# Designing a minibinder against an N-acetyltransferase

The target is an N-acetyltransferase from Alphaproteobacteria.

Target sequence: MTISWVRQPSFEAPELLTERTRLRGHRVSDLDALARMWADENVVRYISGKPSTRQESWARLLRYVGHWRLLGFGYWAIEDRHTGEYLGELGFADFKREMTPSLGGVPEAGWLLAPEVQGRGIATEALTAVLRWADGNFVGDSIAAIFDPAHQRSIRLAARCGFAVQGEAMVAGTQALLMSRRRPLL

Starting binder sequence: MSDYEQLAQLYREAKAEGKSEEDLEDVEILMQLYSSSSAYRNTPRAKKAMQEEIEFIAESIRQ

The predicted pose of the binder on its target:
Amino acid sequence: MTISWVRQPSFEAPELLTERTRLRGHRVSDLDALARMWADENVVRYISGKPSTRQESWARLLRYVGHWRLLGFGYWAIEDRHTGEYLGELGFADFKREMTPSLGGVPEAGWLLAPEVQGRGIATEALTAVLRWADGNFVGDSIAAIFDPAHQRSIRLAARCGFAVQGEAMVAGTQALLMSRRRPLL
Amino acid sequence: MSDYEQLAQLYREAKAEGKSEEDLEDVEILMQLYSSSSAYRNTPRAKKAMQEEIEFIAESIRQ
């Protein structure tokens, strides 16, 4: 039985407010927007590499909620604070990946962002907020991130937010870049 | 010209044109990644994508 990775587990994603975003738990009503993003070939090119069906997106939505319920951490929905528009999702997961080197149970950060979020600093703003949450709530000192080596924008975003390249990894037979971020000293 | 030399040139151009610190940050982060990690710099798929990203950033900076 794995010991909790969070100091005070919550059954739902806590709401986080930033200048331009509201980070919240996923709702059933998010399915249309989430499915639209995961069906967009340009959005998923360096993540799944293949558009998701609506059924696959439904399973994904439930998995995001299930992480919070079972693990006390998970993904947030990113909402435009002023319009309520769904801008994407980001957070932490334990996907039980078959990979070398193993993550050793260290939570994995990840995100999927709408194209209109690019170049406006919104992704950095949201990621900084969830990393601050992790700094205050995770028991461990580091978190991991795994990228397609060609996904330069996400690698840059991670580096901007304090992730450093650890090396190459093999994830289910596919080459990936492994990054990690250590909790800043207070 | 090497990828690092291209990044250095792009940084000089952006700075000479008076671009903001935020606009320069994209180039600075790439230079930092390139200089600090041989895994990043030497992965063939990352090299191809970096050249495309350098071109994209250059277009954004030069308008």

Nothing here rests on measurement: every structure and every effect on binding is a computed prediction.

## 1. R45F and E53D

Q: The starting binder is our first template. In its fourth helix, Arg45 forms a salt bridge with target Asp148, while Glu53 lies against target Gln152 and pairs with Arg153 and Arg156. What's the verdict on R45F with E53D?

A: Unfavourable, with weaker predicted binding, so the template stays. No reliable bound arrangement emerges. Phenylalanine cannot supply the charge that suits Asp148, and the shorter aspartate may reach the arginines less easily.

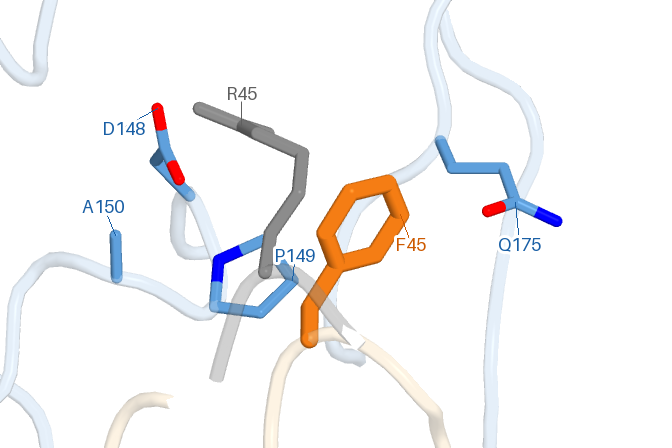
R45F beside target Asp148, Pro149, Ala150 and Gln175, with the old side chain gray, the new one orange and target residues blue. Here and below, any dashes link polar atoms that lie close in one sampled model; the text follows the consensus of the predictions, so the two can differ.

## 2. D26N, S37P and E53Y

Q: Binder Asp26, in helix 2, pairs with target Arg160, and the binder's loop residue Ser37 touches target Val165. Would D26N and S37P, together with E53Y at the glutamate facing target Arg153 and Arg156, disrupt binding?

A: Yes, predicted binding suffers, and we keep the template. The variant cannot be placed with confidence. Removing two negative charges opposite an arginine-rich helix may be costly, though proline could also distort the loop.

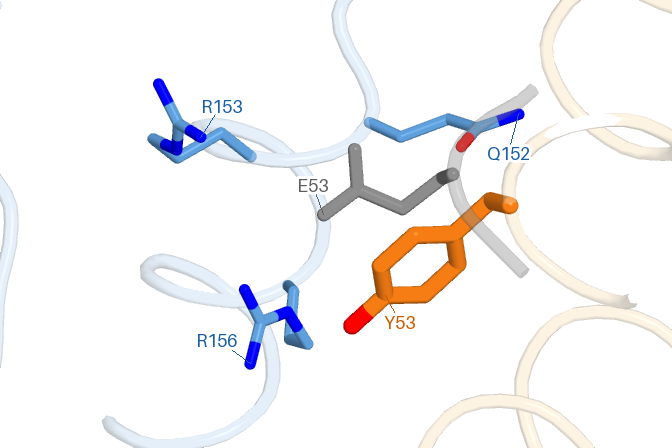
E53Y with target Gln152, Arg153 and Arg156.

## 3. L33W, Y40S and F56Q

Q: Binder Leu33, in helix 2, rests on target Ile155 and Ala159. Tyr40, in binder helix 3, hydrogen-bonds to target Gln152 and touches Ile155 and Leu177, while Phe56, in binder helix 4, leans on target Arg153. Is the L33W, Y40S, F56Q variant a stronger binder than the template?

A: No, it is predicted to be weaker and is set aside. Its contacts are uncertain. Two aromatic rings give way to polar groups and a leucine becomes much bulkier, so lost packing and crowding are both plausible.

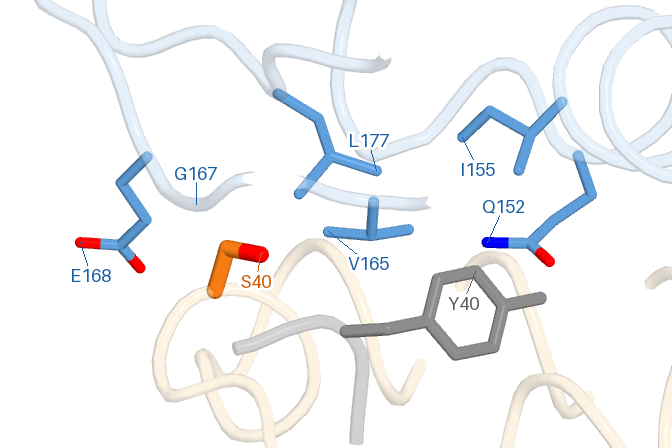
Y40S, overlaid on the earlier design's pose, near target Gln152, Ile155, Val165 and Leu177.

## 4. R45L and E53T

Q: Return to binder Arg45 and Glu53, with their salt bridges to target Asp148 and to Arg153 and Arg156, respectively. Are R45L and E53T a gain-of-affinity pair?

A: No, they reduce predicted affinity, and the template stands. There is no dependable complex to inspect. Neither replacement can form a salt bridge, and threonine, branched close to the backbone, is a mediocre helix former. Either effect could contribute.

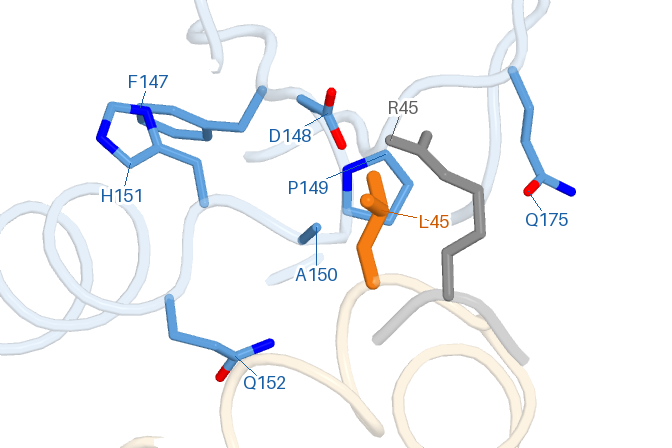
R45L, overlaid on the earlier design's pose, near target Asp148, Pro149, Ala150 and Gln175.

## 5. S37V and E53S

Q: Binder Ser37 touches Val165 on a target strand, and binder Glu53 meets Gln152, Arg153 and Arg156 on the target helix. Is the S37V, E53S variant predicted to be the better binder here?

A: Yes, it is predicted better and becomes the template. Val37 sits against target Glu168 and Leu177, while Ser53 keeps the Gln152 contact and hydrogen-bonds to Arg156. Binder Ser36 now touches target Val165, and binder Ser38 hydrogen-bonds to Glu168.

The wider grip around the loop may outweigh the lost salt bridges, or the small serine may allow a closer fit. We cannot separate the two, but position 53 evidently need not be charged.

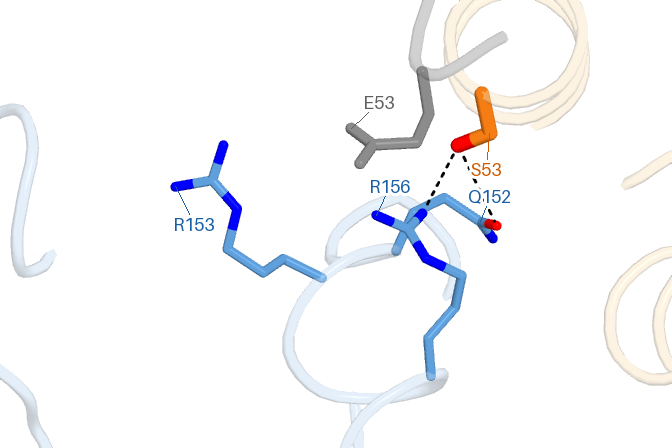
E53S with target Gln152, Arg153 and Arg156.

## 6. Y40L and R45W

Q: In this template, binder Tyr40 lies against target Pro149 and Gln152, hydrogen-bonding to the proline's backbone and to the glutamine. Binder Arg45 pairs with target Asp148 and touches the target's Tyr46 and Ala150. What happens to binding if we go with Y40L and R45W?

A: Predicted binding gets far weaker, so neither is kept. No convincing pose is found. Leucine has no hydroxyl and tryptophan no charge, so the design probably loses two polar anchors at once.

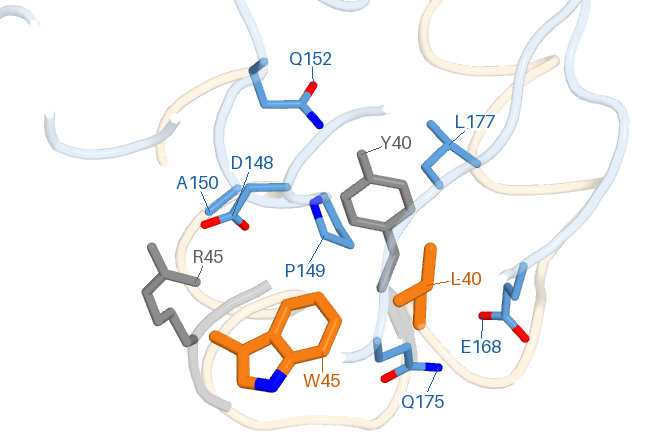
Y40L and R45W, overlaid on the earlier design's pose, near target Asp148, Pro149, Ala150 and Gln152.

## 7. Y40L and R45P

Q: Take the same binder residues, Tyr40 bonded to target Pro149 and Gln152, and Arg45 paired with target Asp148. What's the verdict on Y40L with R45P?

A: Very unfavourable, with much weaker predicted binding, and the template remains. Again the binder has no settled position. Compact proline fares much like bulky tryptophan, which suggests that the trouble lies in what both designs remove: the tyrosine, the arginine or both.

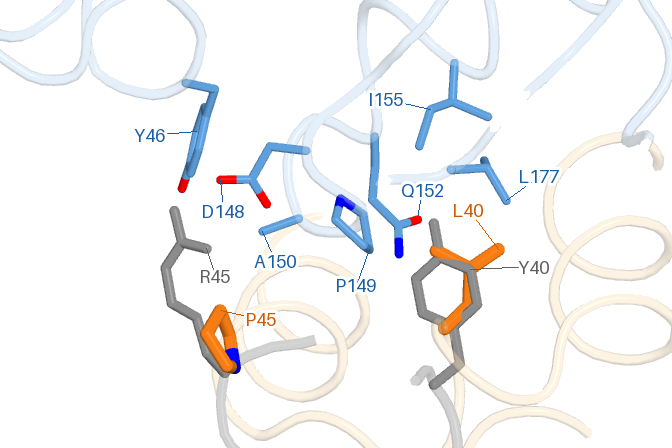
Y40L and R45P with target Tyr46, Asp148, Pro149 and Gln152.

## 8. Y40M and S53P

Q: Binder Tyr40 and Ser53 both touch target Gln152, and the serine also hydrogen-bonds to target Arg156. Would Y40M with S53P disrupt binding?

A: Yes, modelled binding is badly disrupted, and we discard the pair. The new contacts cannot be read reliably. Methionine cannot reproduce the hydrogen bonds of the tyrosine hydroxyl, and proline, which lacks a backbone amide hydrogen, may kink helix 4.

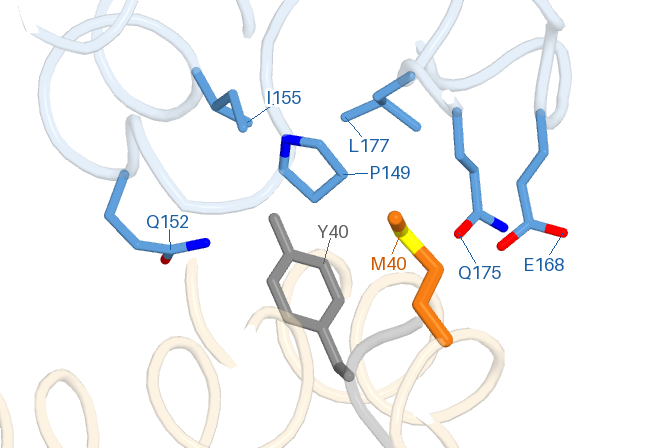
Y40M, overlaid on the earlier design's pose, near target Pro149, Gln152, Ile155 and Leu177.

## 9. A39E and S53N

Q: Binder Ala39, in helix 3, touches target Pro149 and hydrogen-bonds through its backbone to target Glu168. Binder Ser53 meets target Gln152 and Arg156. Is the A39E, S53N variant a stronger binder than the template?

A: No, it is computed to be far weaker, and the template holds. Without a trustworthy pose we can only infer why. The new glutamate may repel Glu168, and asparagine may fit poorly where serine sits.

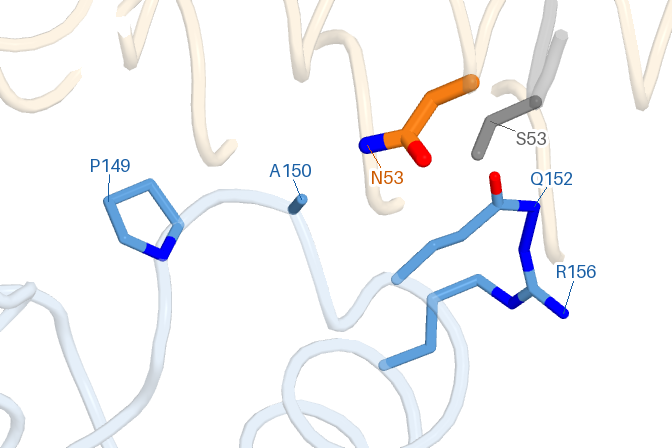
S53N with target Pro149, Ala150, Gln152 and Arg156.

## 10. S38I, A46D and A49V

Q: Binder Ser38, in helix 3, hydrogen-bonds to target Glu168 through both backbone and side chain. In binder helix 4, Ala46 grazes target Pro149 and Ala49 rests on target Ala150. Are S38I, A46D and A49V a gain-of-affinity set?

A: No, they sharply reduce predicted affinity, and none is carried forward. How this variant would dock is unclear. Isoleucine removes a hydroxyl, aspartate brings negative charge towards the target loop bearing Asp148, and valine may crowd Ala150.

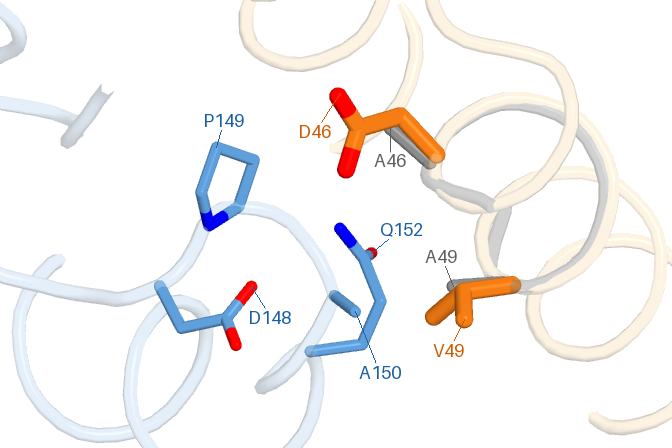
A49V and A46D, overlaid on the earlier design's pose, near target Asp148, Pro149, Ala150 and Gln152.

## 11. D26Y, L30Q and S53I

Q: In binder helix 2, Asp26 pairs with target Arg160 and Leu30 lies along target Arg156, the hydrogen-bond partner of binder Ser53. Is the D26Y, L30Q, S53I variant predicted to be the better binder here?

A: No, it is predicted far worse, leaving the template unchanged. No clear binding mode appears. The hold on the arginines probably suffers, since a negative charge, a nonpolar side chain and a small hydrogen-bonding one all go together.

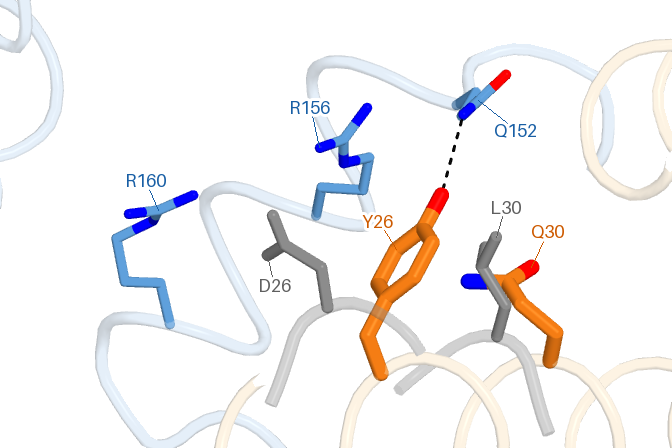
D26Y and L30Q with target Gln152, Arg156 and Arg160.

## 12. I29Q and Y40L

Q: Binder Ile29, in helix 2, contacts target Ala159, and binder Tyr40 hydrogen-bonds to target Pro149 and Gln152. What happens to binding if we go with I29Q and Y40L?

A: It is expected to get much weaker, so we stay with the template. The complex is too uncertain to interpret, but polar glutamine seems a poor partner for alanine's methyl group. Every design replacing Tyr40 has lost ground, which points to its importance, although it is never changed alone.

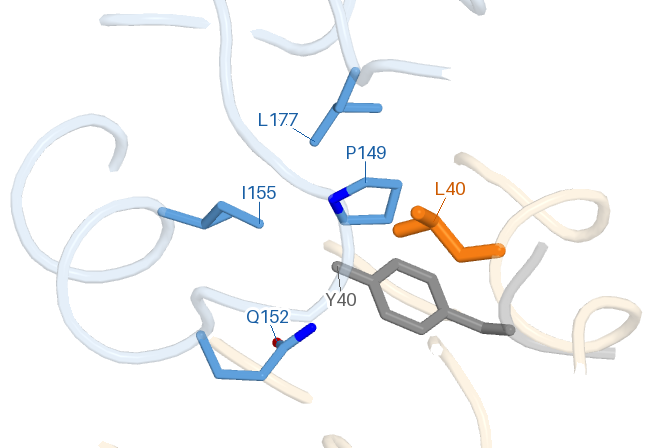
Y40L with target Pro149, Gln152, Ile155 and Leu177.

## 13. Q32E, A46I and F56Y

Q: In the template, binder Gln32 in helix 2 and Phe56 in helix 4 have no consistent contact with the target, and binder Ala46 only brushes target Pro149. What's the verdict on Q32E, A46I and F56Y?

A: Favourable: predicted binding improves, and this is the new template. Glu32 meets target Val165, Ile46 settles against Pro149, and Tyr56 just reaches target Arg156. Meanwhile, binder Ser36 loses its contact with Val165, and binder Val37 no longer touches target Leu177.

The gain may come from putting underused positions to work, for instance by offering the proline ring a larger nonpolar partner, but the credit belongs to the set.

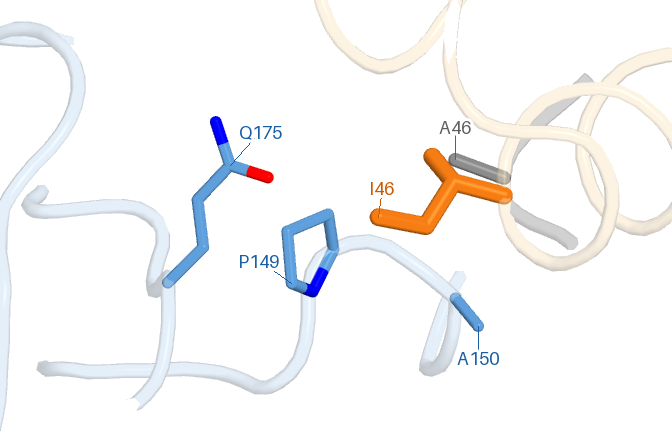
A46I with target Pro149, Ala150 and Gln175.

## 14. D26E and I29V

Q: Binder Asp26 now lies against target Arg156 and forms salt bridges with both it and Arg160. Binder Ile29 still touches target Ala159. Would D26E with I29V disrupt binding?

A: No, the pair enhances predicted binding and joins the template. Glu26 keeps both salt bridges and lies against both arginines, while Val29 retains the Ala159 contact. Relative to the previous template, binder Asp23 gains a salt bridge to Arg160, Ser53 picks up its hydrogen bond to Arg156 again, and Tyr56 rests more fully on that arginine.

A longer acid beside a smaller hydrophobic residue may let helix 2 seat better against the target helix.

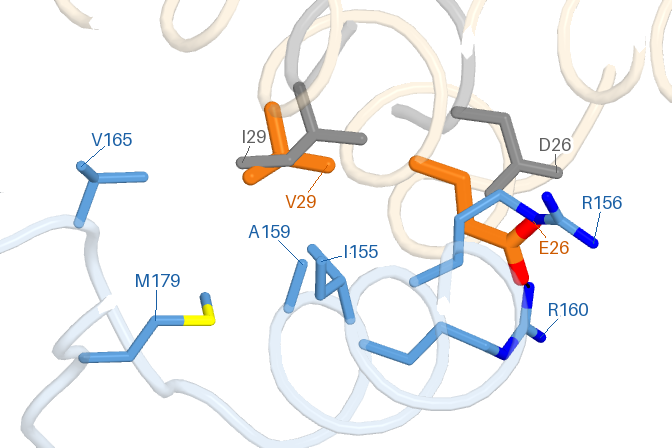
D26E and I29V with target Ile155, Arg156, Ala159 and Arg160.

## 15. E26D and M50L

Q: Binder Glu26 engages target Arg156 and Arg160, while Met50, in binder helix 4, makes only glancing contact with target Gln152. Is the E26D, M50L variant a stronger binder than the template?

A: No, it is predicted to be far weaker, and the template is retained. No credible pose results. Aspartate served in earlier templates, so the contacts alone do not explain so large a drop. Its shorter reach may matter more beside Val29, or Met50 may play a structural role that leucine cannot.

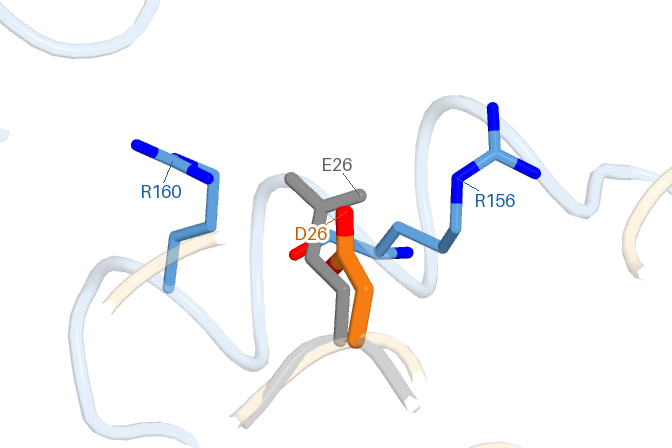
E26D, overlaid on the earlier design's pose, near target Arg156 and Arg160.

## The resulting binder

Design 14 is the best overall, with far better predicted binding than the start. It carries D26E, I29V, Q32E, S37V, A46I, E53S and F56Y.

Final sequence: MSDYEQLAQLYREAKAEGKSEEDLEEVEVLMELYSSVSAYRNTPRIKKAMQESIEYIAESIRQ

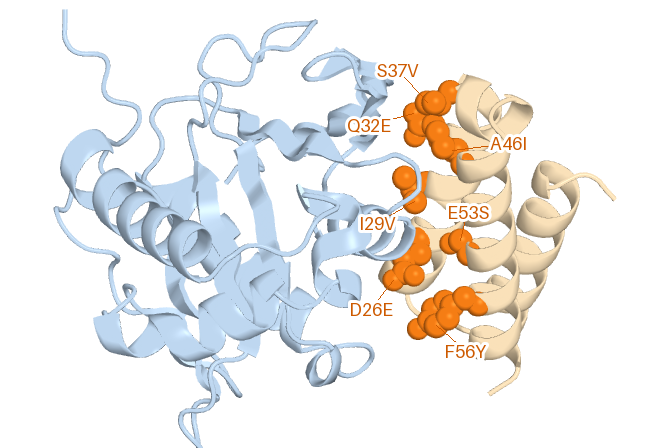
The whole final complex, with the target pale blue, the binder pale orange and side chains that differ from the start shown as orange spheres.

## What this target wants

Along the target helix, the predictions favour acids backed by nonpolar packing. Binder Glu26 pairs with target Arg156 and Arg160, with binder Glu22 and Asp23 also meeting Arg160. Binder Leu30, Tyr56 and Ile57 gather around Arg156, and Val29 covers target Ala159. At binder position 53, the favoured designs have a small serine, hydrogen-bonded to target Gln152 and Arg156.

At the target loop, they favour keeping binder Tyr40, which bonds to the Pro149 backbone and nearby Gln152, and binder Arg45, which pairs with Asp148. Nonpolar side chains complete this patch, with binder Ile46 on target Pro149 and the small Ala49 on target Ala150. On the target strands, binder Glu32, Leu33 and Val37 lay their side chains across Val165, Leu177 and Glu168.

Because substitutions always come in groups, advice on any single position is an inference. With that caution, the predictions disfavour replacing Tyr40 or Arg45, removing the charge at binder position 26, adding acids near target Asp148 or Glu168, and putting proline into the binder's side of the interface.